User: How can a nanobody grip a surface where exposed hydrophobic side chains sit among polar and charged ones? The target is a bacterial TlpA family protein disulfide reductase.

Target sequence: MSLWQGFRSSLMAKRLFLLVSFCLACQLMAKPAPQFQGETLDGKRVSLKQSLRPGRSLILCFWASWCTPCLQELKEVSSRLKSDPTLPLDMLAINVDTSETASDVGPTLKLYGFDFPVVMDQKHTIFSKYQGAKSLPFSALISPTGEISKTFSGFDEQMFEEVKKHLTPNT

Starting nanobody: EVQLVESGGGLVQAGGSLGLSCSASGLDLDSSADGWYRQAPGKQREFVARIASYDGTKYADTVKGRFTISRDNAKNTVYLQMNSLKPEDTAVYYCSSFDLELRLYWGQGTLVTVSS

Predicted structure:
């Protein structure tokens, strides 16, 4: 390789290495998930920290009893978890019904046979902490170490395939 | 802009029937639960009926068996059929619905007067 080509190749390799390192660092700088405490429908206290199990991701699903596309998403996520119990993924639903509709939450869970944990967020103090959480349905995939890996806005039939891409490999 | 517009109110004799409708623009009624509320003179607004998109209806005990809520998704309209009307049913009737951004909307109301 000529001295002139060697100089250009070395400088371009350093610039490419710096760009790749910068992009990789940006991809590795995940945002910590907002902390929260709340209560289940039956009054038990739950926190984000308590909901994270070692080596498992957590999907937070924000929903309301009146939200048809939310119910479709909850059914999809719950069904996929039941069909593959080896997935390193737990589910927590955050209910955002206010006083006008809160009495429908329990009956809705019973009607759909939903048995996943539900945290009540009538004042939207949890929902308001999540960046991008403006409309329903909204979901956040949280890594085993408590960082947001991905968020999902609106109903998306391909959501669970995208979730699987961000899970810790099951070895 | 979201608008909910009630119609069908008026004067009716006790024991009669009246149908209300609520047309929506800027909001899809089939993606949420839609409701009817009423406010009699000097009283607080009270729940009357609700229809959920997934399957079911709910009624206040005072109207159960006499009122029927329904929805026509193609017309983006919710209805309240009121039968066996009583003077105590006299009120301004409001429809309501949520958008997917968690905002609660109300119509302007339609007056129902039930004379004895």
């Amino acid at each position: 390789m000529s001295l002139w080509q060697g100089f250009r190749s070395s400088l371009m390799a350093k610039r490419l290495f710096l760009l790749v390192s910068f992009c990789l660092a940006c991809q590795l700088m995940a945002k910590p998930a907002p902390q929260f405490q709340g209560e289940t429908l039956d009054g038990k206290r739950v926190s984000l920290k308590q909901s994270l199990r070692p080596g498992r991701s957590l999907i937070l699903c924000f929903w309301a009893s009146w939200c048809t596309p939310c119910l479709q998403e909850l059914k999809e996520v719950s069904s996929r978890l039941k069909s593959d119990p080896t997935l390193p993924l737990d589910m927590l639903a955050i209910n955002v019904d206010t006083s006008e509709t809160a009495s429908d939450v329990g009956p809705t869970l019973k009607l759909y046979g939903f048995d996943f944990p539900v945290v009540m967020d009538q004042k939207h103090t949890i929902f308001s902490k999540y960046q991008g959480a403006k409309s329903l349905p909204f979901s956040a995939l949280i890594s085993p170490t408590g960082e947001i890996s991905k968020t999902f806005s609106g109903f998306d039939e391909q959501m669970f395939e995208e979730v699987k891409k961000h899970l810790t490999p099951n070895t | 802009e979201v608008q909910l517009v009630e119609s069908g109110g008026g004067l009716v004799q006790a024991g009669g029937s009246l149908g209300l409708s609520c047309s929506a623009s800027g909001l899809d009624l089939d993606s949420s639960a839609d409701g009817w509320y009423r406010q009699a003179p000097g009283k607080q607004r009270e729940f009357v009926a609700r229809i959920a998109s997934y399957d079911g209806t709910k009624y206040a005990d005072t109207v159960k068996g006499r009122f029927t809520i329904s929805r026509d998704n193609a017309k983006n309209t919710v209805y309240l059929q009121m039968n066996s009307l009583k003077p105590e049913d006299t009120a301004v009737y409001y429809c309501s619905s949520f958008d997917l951004e968690l905002r609660l909307y109300w119509g302007q109301g339609t007056l129902v007067t039930v004379s004895s």

Advisor: It must cover the hydrophobic groups without leaving buried polar groups unpaired. All structures and outcomes here come from computation, not measurement. Numbering runs sequentially along each chain, rather than by an antibody scheme.

At the start, binder A33, F98 and L102 lie against target W66, while binder R50 and K58 form salt bridges with target D104. Each trial is compared with the baseline, the best design so far.

User: With F98L in CDR3, does the binder hold the target as well as before?

Advisor: Yes, and it is predicted to hold better. Leucine keeps the contact with target W66 but gives up target T101. Binder L100 now reaches W66 too, so the smaller side chain may let the loop settle around the tryptophan. F98L enters the baseline.

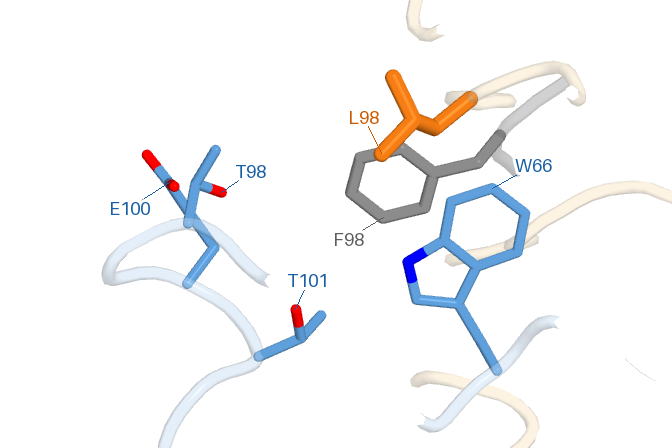
F98L near target W66 and T101, with the old side chain gray, the new one orange and target residues blue. Only one of the repeated predictions is pictured each time, with dashes for its possible hydrogen bonds; the discussion ignores those that don't recur across predictions.

User: Are S32R, S53N and L102V together likely to reinforce the interaction?

Advisor: No, they likely undermine it. The pose changes, and binder residue 102 leaves target W66, V96, H124, F127 and L136 for L71, K75 and Y112. In CDR2, N53 loses serine's hydrogen bond to the target S65 backbone, while R32 in CDR1 finds no lasting partner. No one edit can be singled out.

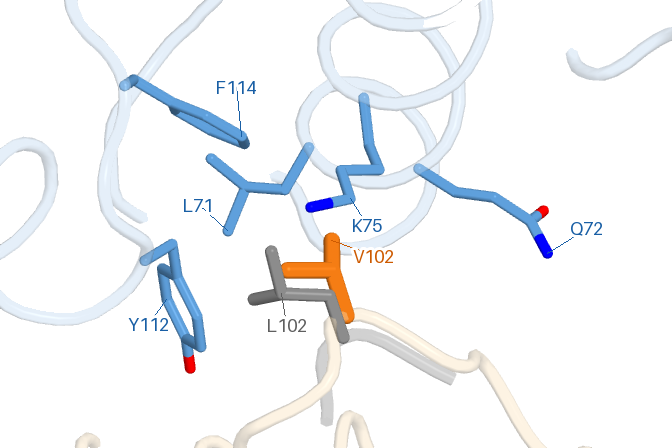
L102V near target L71, K75 and Y112, with the binders overlaid.

User: Does the S32D variant retain less affinity than the baseline?

Advisor: Yes, far less is predicted, with no reliable pose. Binder S32 only grazes target W66, so lost contacts explain little. A carboxylate may be costly beside that hydrophobic ring.

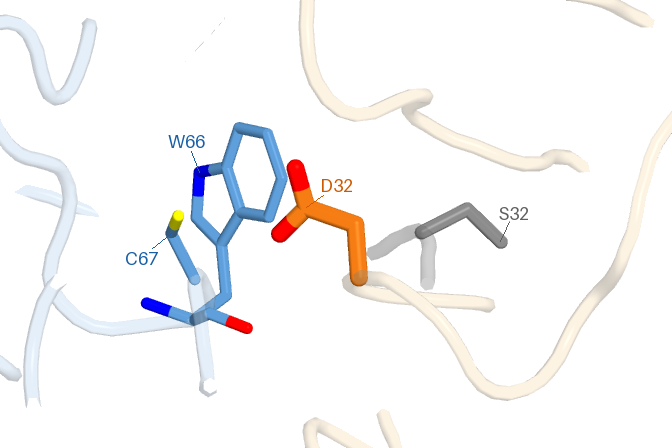
S32D overlaid near target W66 and C67.

User: Will the target be bound less tightly after S53N, D99S and L100D?

Advisor: Yes, much less tightly in the prediction, and the pose is uncertain. Binder D99 hardly meets the target, but L100 rests on target W66 and L136 and shares a backbone hydrogen bond with L136. Aspartate may suit that greasy spot poorly, though the other edits could contribute.

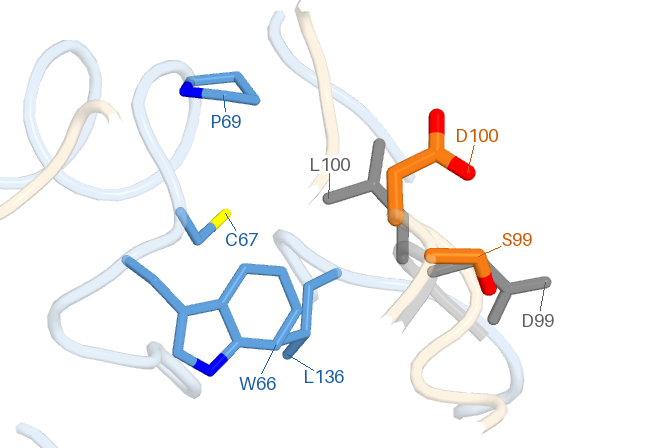
L100D and D99S overlaid near target W66 and L136.

User: For binding, is Y54F with L98M and L100M an upgrade or a downgrade?

Advisor: Neither; it is a predicted sideways move. Binder F54 still touches target T108 and L111, M98 keeps W66, and M100 shifts toward P69 while preserving the backbone bond to L136. These hydrophobic swaps seem tolerated, but the baseline stays.

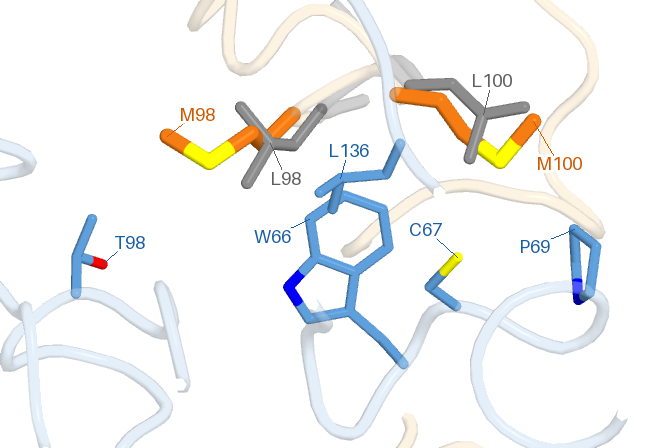
L100M and L98M near target W66, P69 and L136.

User: Should A52T in CDR2 be avoided?

Advisor: No, it greatly boosts predicted binding. Threonine, like alanine, only brushes target D104, so its own contacts do not explain the gain. Binder Y54 acquires a hydrogen bond to D104, hinting that the branched side chain repositions the loop. A52T is carried forward.

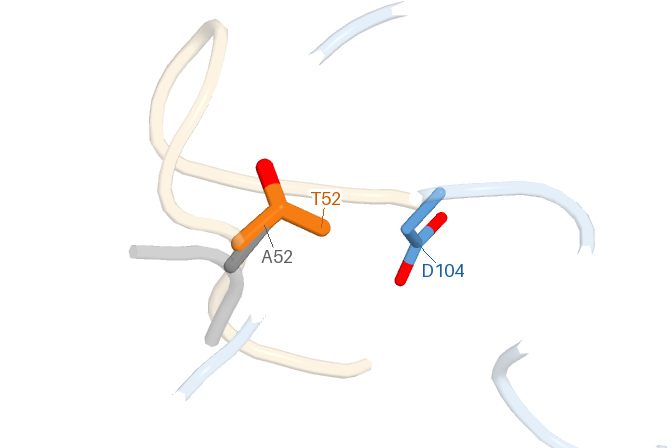
A52T beside target D104.

User: With A33L, S53P and Y54Q, does the binder hold on as well as before?

Advisor: No, its predicted hold is far weaker, and no dependable pose emerges. The edits enlarge a side chain facing target W66, remove the hydroxyl available to target S65, and replace the ring lying on target D104, P107 and L111. Their effects cannot be separated here.

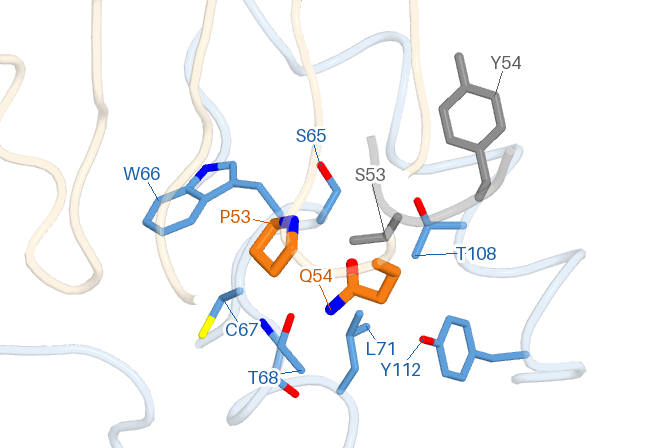
Y54Q and S53P overlaid near target S65, W66 and T68.

User: Are S53Q, E101Y and L102K likely to reinforce the interaction?

Advisor: No, they likely undermine it severely, leaving the pose unresolved. Binder E101 can no longer form its salt bridge with target K134. Lysine also puts a charge where L102 meets target W66, V96, F127 and L136, a plausible penalty.

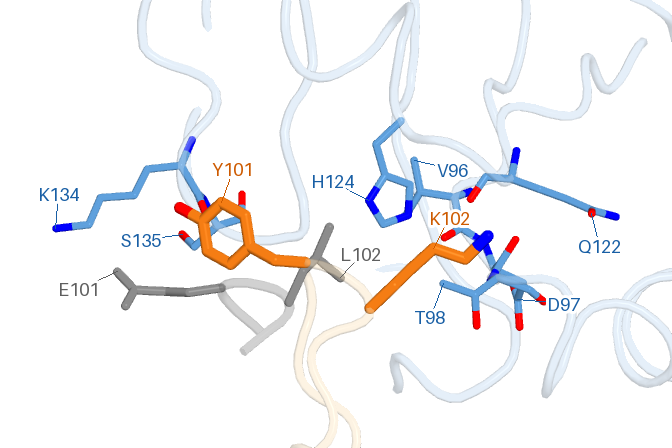
L102K and E101Y overlaid near target V96, H124 and K134.

User: Does the variant with A33L, S53P and L104R retain less affinity?

Advisor: No, it is predicted to hold more. Binder L33, P53, T52 and Y54 all lie against target W66, and Y54 trades its hydrogen bond with target D104 for one with the S65 backbone. In CDR3, R104 forms a salt bridge with target E100, where leucine had no steady partner.

A33L and S53P also appeared in the seventh trial, so their fate evidently depends on the accompanying edit. All three join the baseline.

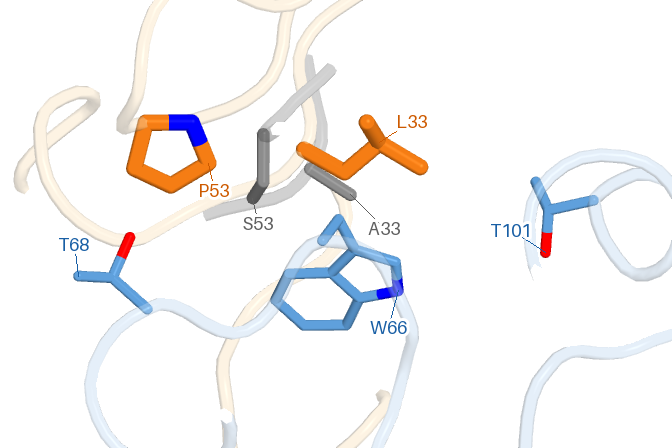
S53P and A33L near target W66, T68 and T101, with the binders overlaid.

User: Will the target be bound less tightly after Y54W?

Advisor: No, about equally tightly, as modelled. Tryptophan keeps the bond to the target S65 backbone and the contact with L71, while exchanging W66 for L111. The larger ring brings no clear benefit, so tyrosine stays.

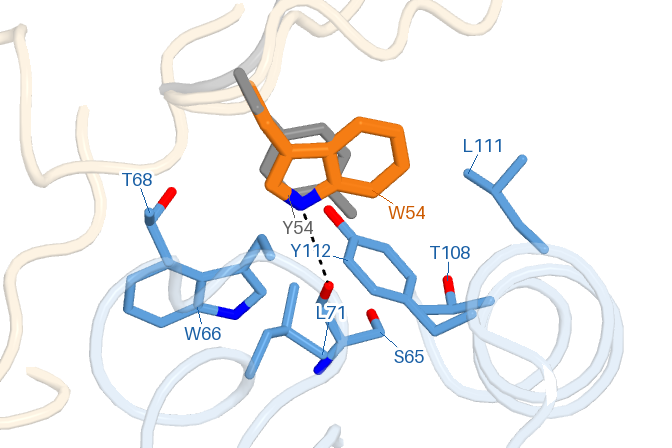
Y54W near target S65, L71 and L111.

User: Is R50G with Y54V and L98M an upgrade or a downgrade?

Advisor: A large predicted downgrade, without a trustworthy pose. Glycine removes binder R50's salt bridge with target D104, and valine cannot make Y54's side-chain hydrogen bond. L98M was tolerated in an earlier combination, making the other two likelier causes.

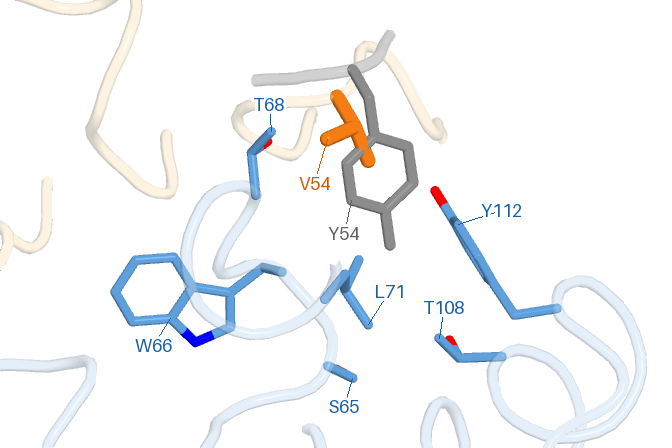
Y54V overlaid near target S65, W66 and L71.

User: Should E101D be avoided?

Advisor: Yes, predicted binding drops sharply. Binder E101 rests against target S135, whereas aspartate only skims A133 and K134. The charge is unchanged, so the missing methylene, and the reach it gives, probably matters.

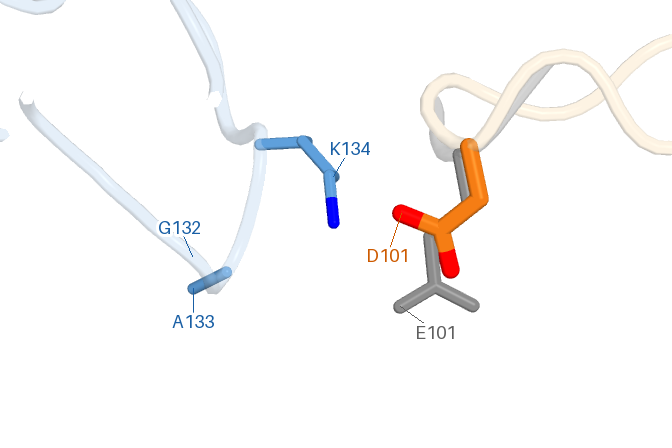
E101D near target A133 and K134, with the binders overlaid.

User: With S31M, L33Y and Y54W, does the binder hold on as well?

Advisor: No, it is expected to hold far less well, and its placement is unclear. Y54W alone was neutral, which points toward the CDR1 edits or the combination. Binder S31 skirts target W66 and L33 sits against it, so bulkier replacements may crowd the ring.

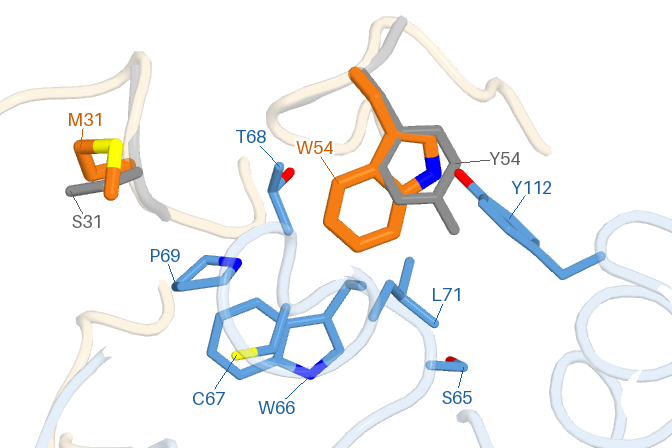
Y54W and S31M overlaid near target S65, W66 and T68.

User: Are R50L, Y54F and L102M likely to reinforce the interaction?

Advisor: No, they likely weaken it greatly. Binder L50 cannot pair with target D104, F54 loses the bond to target S65, and M102 keeps target W66 and L136 but releases V96 and F127. Binder R104's salt bridge with target E100 also disappears. The remaining hydrophobic contacts apparently cannot compensate.

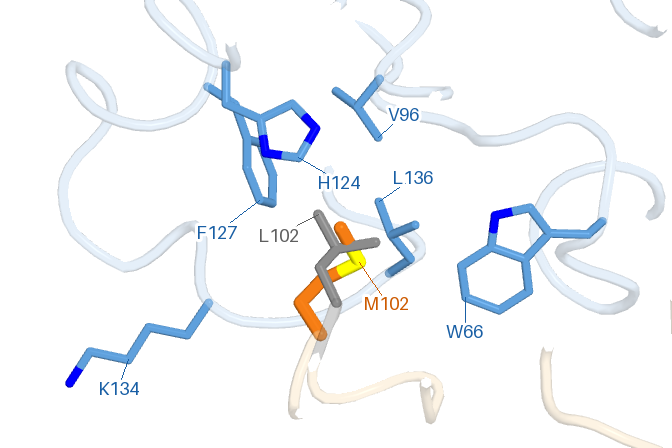
L102M near target W66, V96, F127 and L136.

User: Does the variant with R50Y, T52D and L102R retain less affinity?

Advisor: Yes, far less is predicted, with no convincing pose. It loses the arginine paired with target D104 and places charges at binder positions 52 and 102, both of which contact target W66. Any of these could be costly.

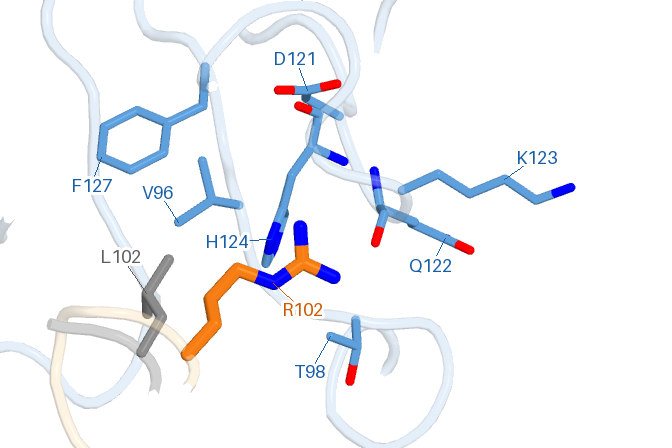
L102R overlaid near target V96, H124 and F127.

User: Will the target be bound less tightly after L33P?

Advisor: Yes, less tightly according to the prediction. Proline still touches target W66 and adds T101, but binder T52 leaves W66, and framework Y37 loses its hydrogen bond to target E100. Proline's constrained backbone may displace these neighbors.

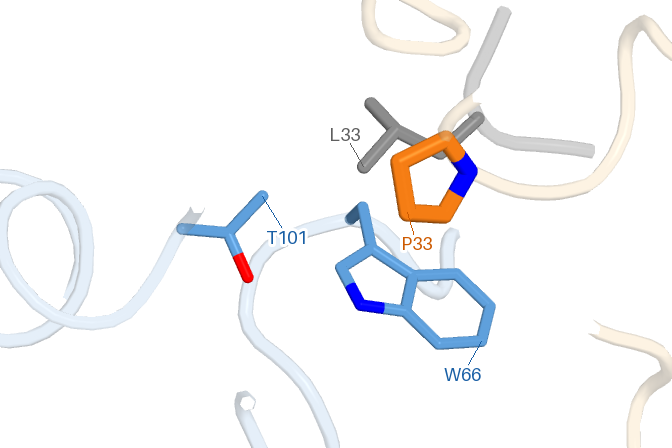
L33P near target W66 and T101.

User: Is S32N with Y54Q and G56R an upgrade or a downgrade?

Advisor: A predicted upgrade. Binder Q54 replaces tyrosine's contacts with hydrogen bonds to target T68 and the W66 backbone. R56 reaches target L111, which glycine did not, while N32 remains at the fringe of W66. The credit belongs to the set, which is kept. Y54Q was also in the seventh trial, so context again seems important.

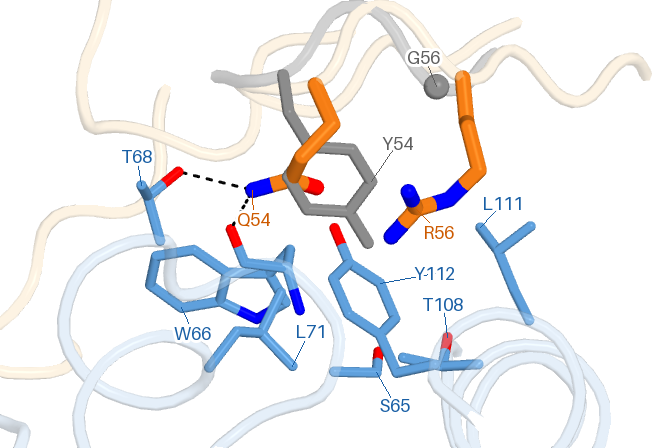
Y54Q and G56R near target W66, T68 and L111.

User: Which design is best overall, and what does this target want?

Advisor: That last variant, with a confidently modelled interface and far better predicted binding than the start. It carries S32N, A33L, A52T, S53P, Y54Q, G56R, F98L and L104R.

Final sequence: EVQLVESGGGLVQAGGSLGLSCSASGLDLDSNLDGWYRQAPGKQREFVARITPQDRTKYADTVKGRFTISRDNAKNTVYLQMNSLKPEDTAVYYCSSLDLELRRYWGQGTLVTVSS

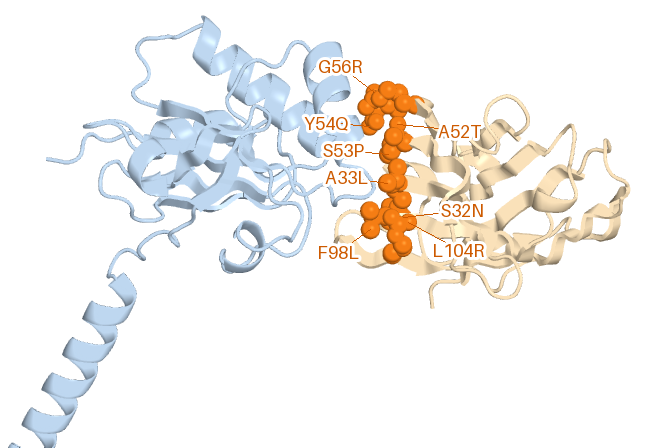
The final complex, with the target pale blue, the binder pale orange and side chains that differ from the start as orange spheres.

The predictions favor surrounding target W66 with modest, uncharged side chains: binder L33, T52, P53, L98, L100 and L102. L102 also covers target F127 and L136, while L100 pairs with the L136 backbone.

Around that core, they favor binder R50 and K58 against target D104, R104 and Y37 against target E100, and glutamate's full length at binder 101. Binder 54 accepts aromatic rings or, in the final context, a hydrogen-bonding glutamine, with R56 nearby on target L111.

They disfavor S32D, L33P and E101D individually. With less certainty, since the edits came in groups, they also disfavor removing R50, placing charges at binder 100 or 102, and crowding W66 with bulky CDR1 residues.